# Reading a nanobody interface on PhnG

The surface this nanobody covers on PhnG, a phosphonate C-P lyase system protein from Pseudomonadota, has two parts: an exposed strand edge and a neighbouring helical face, where hydrophobic side chains lie beside basic ones. Every structure and binding effect described here comes from prediction rather than measurement.

Target: MSAANQTTLTASQLARQHWLGVLAKVPAEQLQQQWAALDLTPDYQLIRPPEIGLTMVRARVGGSGQPFNMAEMTITRCAIRLTSGTLGVSYVAGRDKRKALTVALADALLQEDTDQQLQQQLVVPLEASLQAAADARAADASQTKVDFFTLVRGEDE

Starting nanobody: QVQLVETGGGLVQAGGSLRLSCAASGNISSFAEMGWYRQAPGKQRELVAAIIKGLGKHYADSVQGRFTISRDNAKNAVYLQMNSLTPEDTAVYFCNADDDDGLFDEAEAPYWGQGTQVTVSS

The predicted pose of the binder on its target:
Amino acid sequence: MSAANQTTLTASQLARQHWLGVLAKVPAEQLQQQWAALDLTPDYQLIRPPEIGLTMVRARVGGSGQPFNMAEMTITRCAIRLTSGTLGVSYVAGRDKRKALTVALADALLQEDTDQQLQQQLVVPLEASLQAAADARAADASQTKVDFFTLVRGEDE
Amino acid sequence: QVQLVETGGGLVQAGGSLRLSCAASGNISSFAEMGWYRQAPGKQRELVAAIIKGLGKHYADSVQGRFTISRDNAKNAVYLQMNSLTPEDTAVYFCNADDDDGLFDEAEAPYWGQGTQVTVSS
Repeated sequence: MSAANQTTLTASQLARQHWLGVLAKVPAEQLQQQWAALDLTPDYQLIRPPEIGLTMVRARVGGSGQPFNMAEMTITRCAIRLTSGTLGVSYVAGRDKRKALTVALADALLQEDTDQQLQQQLVVPLEASLQAAADARAADASQTKVDFFTLVRGEDE
Repeated sequence: QVQLVETGGGLVQAGGSLRLSCAASGNISSFAEMGWYRQAPGKQRELVAAIIKGLGKHYADSVQGRFTISRDNAKNAVYLQMNSLTPEDTAVYFCNADDDDGLFDEAEAPYWGQGTQVTVSS
């Protein structure tokens, strides 16, 4: 198997891991608003109807790196197949069946998005929203942290 | 309170077509899901097709390409166009409606019609 073939499959897998992460993390209201603006009405087959279940939450003590099971967490899973045959999946925190279905549909459609229209119209804006929220939280914490470090370090820079 | 009434069932020869209608007594525009189930004698009720508001349409594998679900909010109705019918499509067909908490959860769906019989002769 050539390196070019493996690189192509890896790029596709990385892109999919990326949009699944974005879609799962975005608040349901933002996801539904962005989706609704696209007016998408795909036909599909349910492989796994949205199903609420439990999963183990893993964490690392003090960031040291050894994972442990911290708690059980509610998660909703869904799997669909588009009429083209492409399979879409979702695993989302909580009990939100509509979000689980939306993510699964988006996953399948994004795999068929050869001109990247859906990537640009759905994933990119939602990722920007997540990044803005993360930057705002970091700025709040960094504002306190920067004041402390500025006092301790003085004017080195 | 919403009541659902199915019509359009009947006897049809294999290869034929029927159109089922589901009329609602209340406003259907707020429901997250409207769909069609069927139950053949001695079998469990199965999902045939559903419209999920804003998310498109689901079809069971056995009916994909032959059946079309549609929704008319102005007439407060949902339809199931059934083409290329076979004797295996013989069943009582039920319309249902549900909210986001009950998506695809037959046991929790609050609104069901009484059903309409479809019989497909060989």

Residues are numbered sequentially along each chain, without an antibody scheme. The binder's CDR2 pairs with the target's backbone at P42 and Y44 and sets L55 against the helices, while CDR3 reaches the target's K97 and R98. Each mutant is made from, and compared with, the best design so far, called the template.

## K57L

The K57L variant is thought to leave this binder far less able to bind the target. Like the lysine, the leucine makes backbone hydrogen bonds with the target's P42 and Y44, and binder L55 even gains one to Y44. A positive charge disappears near the target's D43, but the contacts do not explain so large a loss.

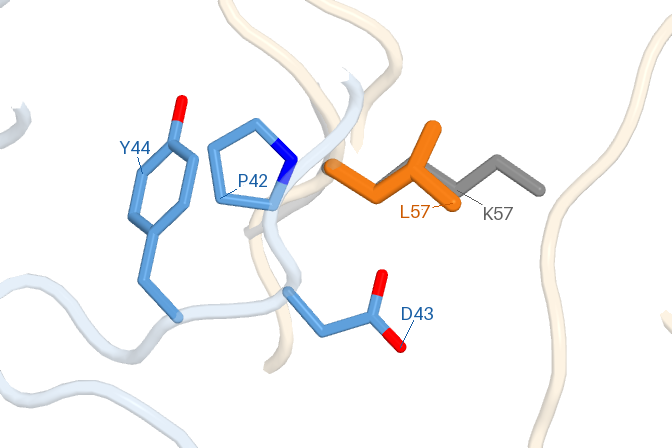
K57L beside target P42, D43 and Y44, with the old side chain gray, the new one orange and target residues blue. Dashes in these pictures mark polar contacts in a single prediction; the text goes by what most predictions agree on, which may be fewer bonds.

## L103Q

L103Q, compared with the template, is predicted to reduce affinity. The CDR3 leucine lies against the target's K97 and R98, whose long aliphatic stems can accommodate a hydrophobic neighbour. Glutamine trades that packing for a backbone hydrogen bond to K97. Binder F104 picks up K97, but both it and H58 lose interactions with the target's strand, so the cost may extend beyond the replacement itself.

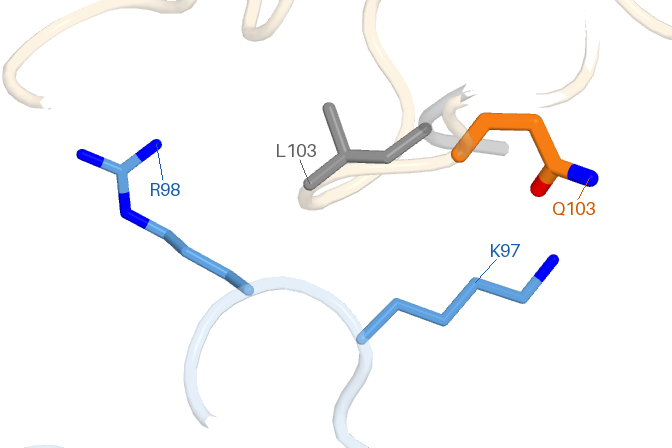
L103Q with target K97 and R98.

## I52W

For the I52W variant, predicted binding deteriorates sharply. The CDR2 isoleucine rests on the target's L101, whereas the tryptophan mutant cannot be placed reliably on the target. The indole may simply be too large for this spot.

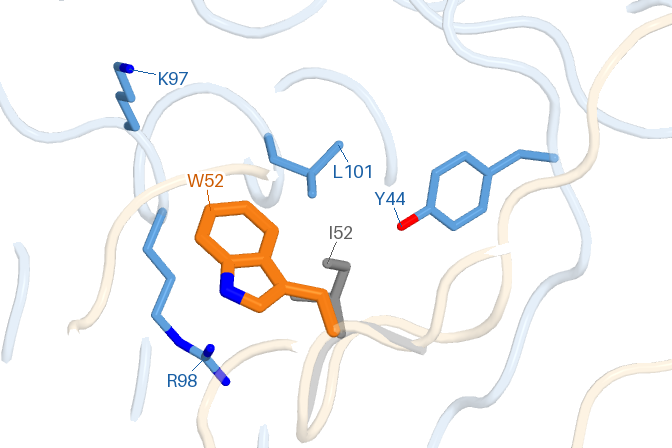
I52W with target Y44, K97, R98 and L101.

## L55T

On this prediction, L55T would make binding much weaker. The leucine nestles among the target's W35, R98, L101, T102 and L105, and with threonine no convincing complex emerges. A short, polar, β-branched side chain is presumably a poor match for this largely hydrophobic pocket.

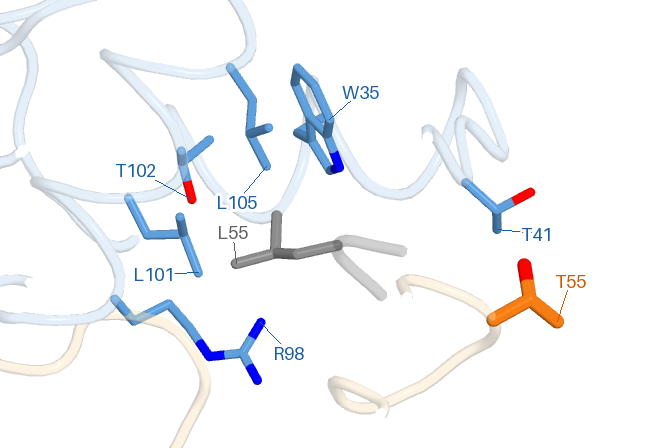
L55T laid onto the template's pose, with target W35, T41, R98, L101, T102 and L105.

## L55F

The L55F variant is expected to bind less well. Phenylalanine touches the same pocket residues as leucine and adds a backbone hydrogen bond to the target's Y44. However, binder K53 loses its bond to the target's R98, and binder H58 loses contacts with Q45 and L46 on the strand. The ring seems to fit only by shifting CDR2, and new contacts from binder Q64 and F104 do not compensate.

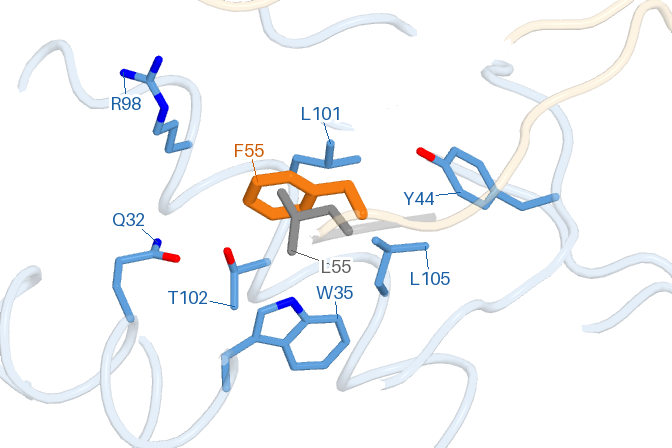
L55F with target Q32, W35, Y44, R98, L101, T102 and L105.

## L55R

L55R is predicted to reduce affinity greatly relative to the template. No trustworthy binding mode remains. Arginine would have to bury a charge where leucine meets the target's W35, L101 and L105, and do so beside the target's own R98, which is a plausible cause.

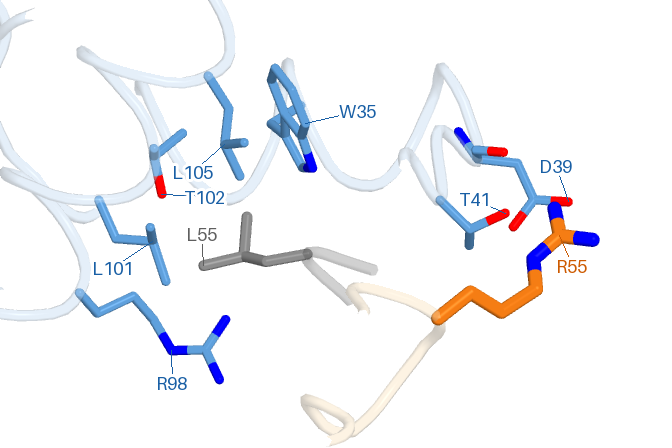
L55R laid onto the template's pose, with target W35, D39, T41, R98, L101, T102 and L105.

## L103P

With L103P, modelled binding deteriorates. Proline keeps contact with the target's K97 and reaches L101, but gives up R98. Since glutamine also loses that packing, leucine's advantage may lie in spanning the stems of both basic residues.

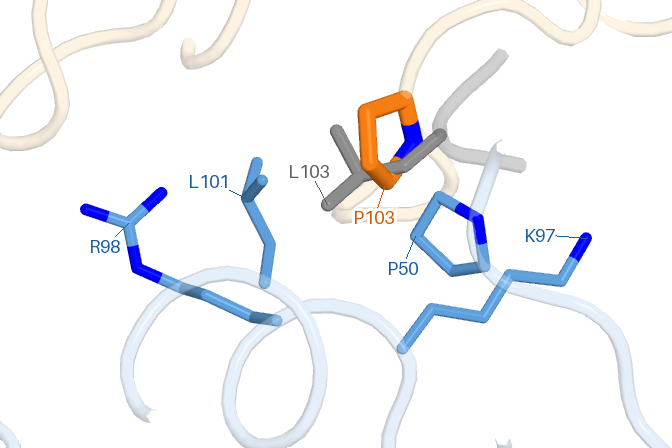
L103P with target P50, K97, R98 and L101.

## L55Y

By the prediction, L55Y would make binding weaker. Tyrosine retains leucine's pocket contacts and adds hydrogen bonds to the target's Q32 and T102, plus a backbone bond to Y44. Yet binder K53 and H58 lose the same interactions as with phenylalanine. Extra hydrogen bonds apparently cannot repay the disturbance an aromatic ring causes here.

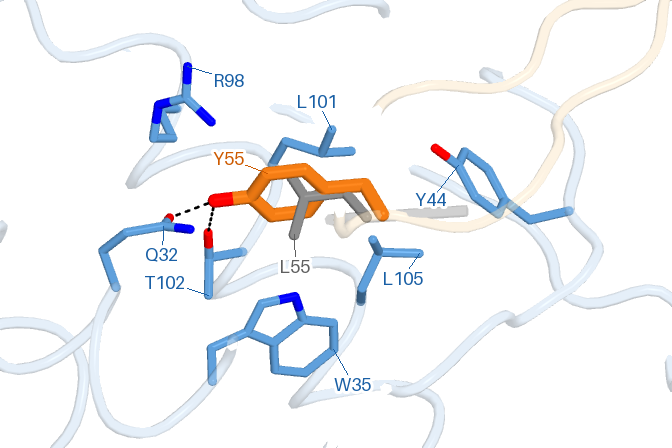
L55Y with target Q32, W35, Y44, R98, L101, T102 and L105.

## G54P

G54P is thought to leave the binder far less able to bind. Proline preserves glycine's backbone hydrogen bond to the target's W35 and adds packing against W35 and A36, while binder D61 gains a hydrogen bond to the target's Q45. Those contacts do not account for the outcome. Proline's restricted backbone angles may strain the CDR2 turn.

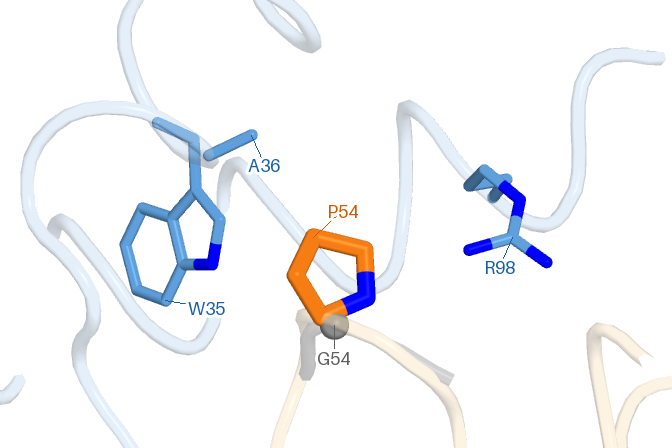
G54P with target W35, A36 and R98.

## L55A

L55A is predicted to lower affinity. Of leucine's pocket partners, alanine reaches only the target's L101. It gains a backbone bond to the target's Y44, and binder Q64 meets target T83, but the pocket is probably left underfilled. The penalty is milder than with threonine or arginine, suggesting that too little hydrophobic bulk is better tolerated than a polar group in the wrong place.

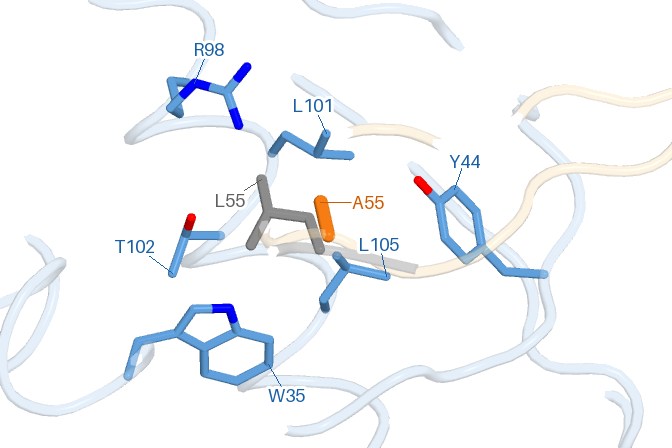
L55A with target W35, Y44, R98, L101, T102 and L105.

## I52L

For I52L, binding probably deteriorates, according to the model. Where isoleucine sits firmly against the target's L101, leucine only grazes L101 and Y44, although binder L55 gains the backbone bond to Y44. The two side chains are isomers, so shape appears to matter here as well as size.

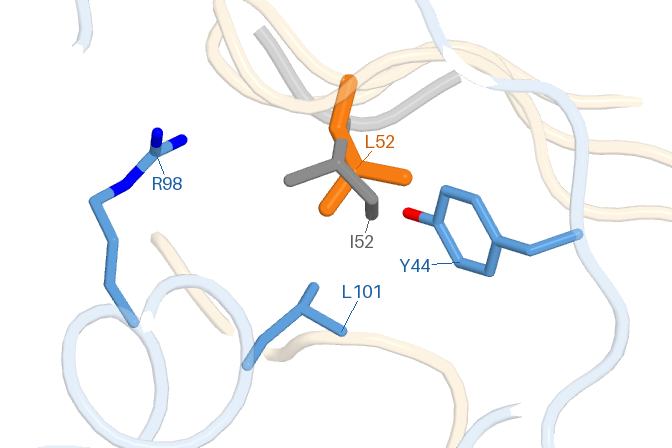
I52L with target Y44, R98 and L101.

## K57R

On this prediction, K57R would make binding stronger. Arginine keeps the backbone pairing with the target's P42 and Y44 and adds a salt bridge to D43, plausibly because its guanidinium reaches the carboxylate better than lysine's amine. Binder L55 also gains the backbone bond to Y44, but several poorer mutants have that too, making the salt bridge the likelier explanation. K57R becomes the template.

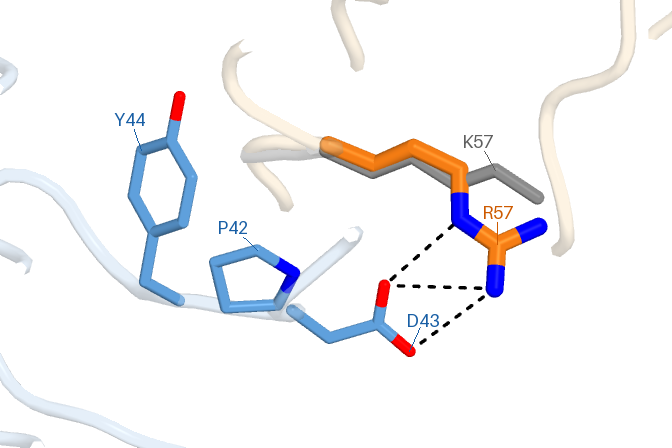
K57R with target P42, D43 and Y44.

## R57V+G102I

The R57V+G102I variant is thought to bind about as well as the template. Valine keeps the backbone pairing but drops the salt bridge to the target's D43. In CDR3, where G102 only brushes the target's K97, isoleucine forms a backbone hydrogen bond to it. A bond to the target's Y44 is lost from binder L55, and another is gained by H58.

Valine's preference for strands might help, or the CDR3 replacement might offset a loss, but the two cannot be separated. Either way, a charge at 57 is not indispensable. Neither replacement is carried forward.

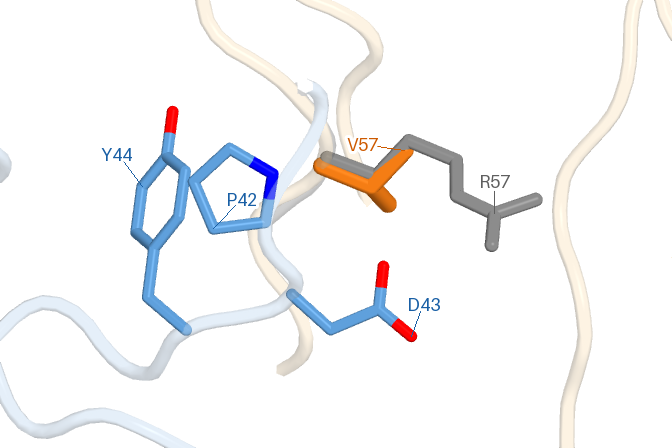
R57V with target P42, D43 and Y44.

## I52W+R57Y

I52W+R57Y is predicted to reduce affinity severely. With aromatics replacing the side chains that meet the target's L101 and D43, the binder finds no reliable placement. I52W alone already has this effect, so the mutant says little about tyrosine at 57.

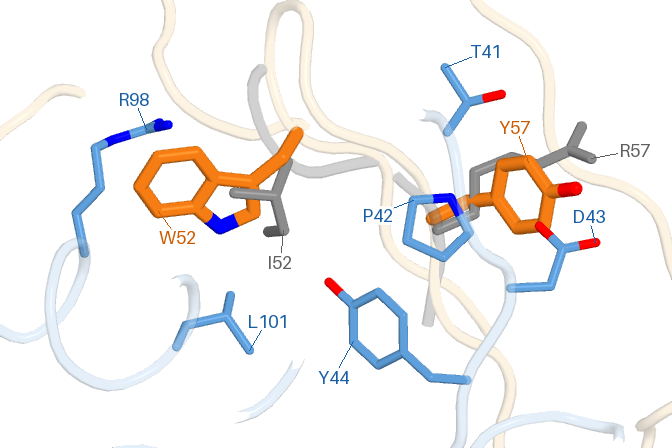
I52W+R57Y laid onto the template's pose, with target T41, P42, D43, Y44, R98 and L101.

## G54N+H58Y

For G54N+H58Y, predicted binding improves. Asparagine retains glycine's backbone hydrogen bond to the target's W35. Tyrosine covers the target's Y44, Q45 and L46 as histidine does, though without the hydrogen bond to the L46 backbone. Binder framework residue D61 switches from packing against the target's Q45 to hydrogen bonding with it.

Asparagine readily adopts glycine-like turn conformations, and the larger tyrosine ring may cover the strand better, but neither can be credited individually. Both are carried forward.

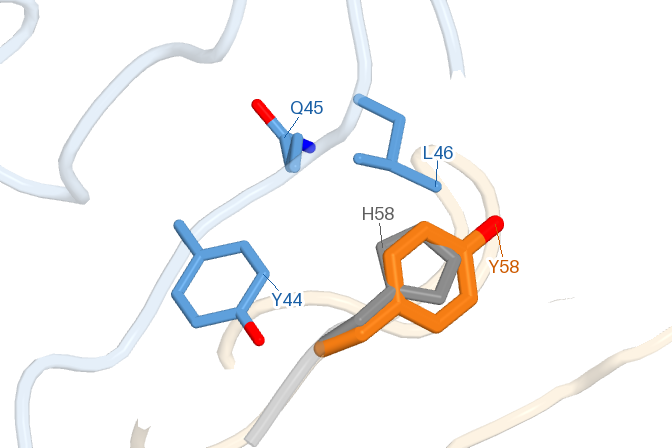
H58Y with target Y44, Q45 and L46.

## The resulting design

The best design overall is G54N+K57R+H58Y, predicted to bind far better than the starting nanobody, with a confidently modelled interface.

Final sequence: QVQLVETGGGLVQAGGSLRLSCAASGNISSFAEMGWYRQAPGKQRELVAAIIKNLGRYYADSVQGRFTISRDNAKNAVYLQMNSLTPEDTAVYFCNADDDDGLFDEAEAPYWGQGTQVTVSS

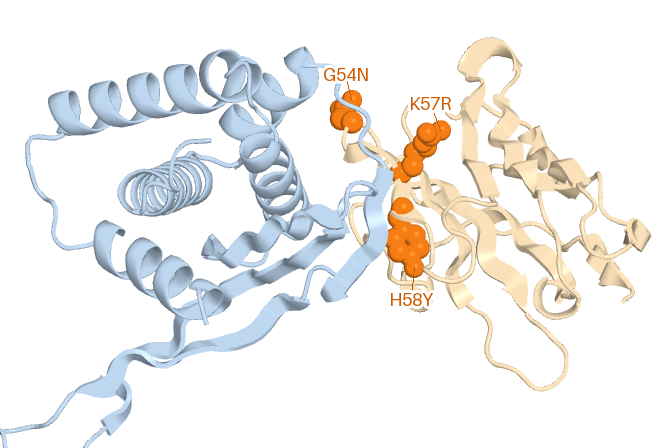
The final complex, with the target pale blue, the binder pale orange and the side chains that differ from the start as orange spheres.

## What PhnG wants from a binder

The predictions favor an interface built around CDR2. Against the target's helices, they favor leucine at binder position 55, filling the pocket around W35, L101 and L105, and isoleucine at 52 against L101. Along the strand, they favor backbone pairing through binder positions 57 and 59, with arginine at 57 reaching the target's D43. Tyrosine at 58 and asparagine at 54 are supported as a pair.

In CDR3, leucine at 103 is preferred across the target's K97 and R98. In the final model, binder F104 also covers the target's L46, P50 and L101, and binder D101 forms a salt bridge with R98, although neither position is varied here.

The predictions disfavor polar, charged, tiny or aromatic side chains at binder position 55, tryptophan or leucine at 52, proline at 54, leucine at 57, and glutamine or proline at 103. Added contacts alone are a poor guide, because several mutants gain them and are still predicted to bind less well.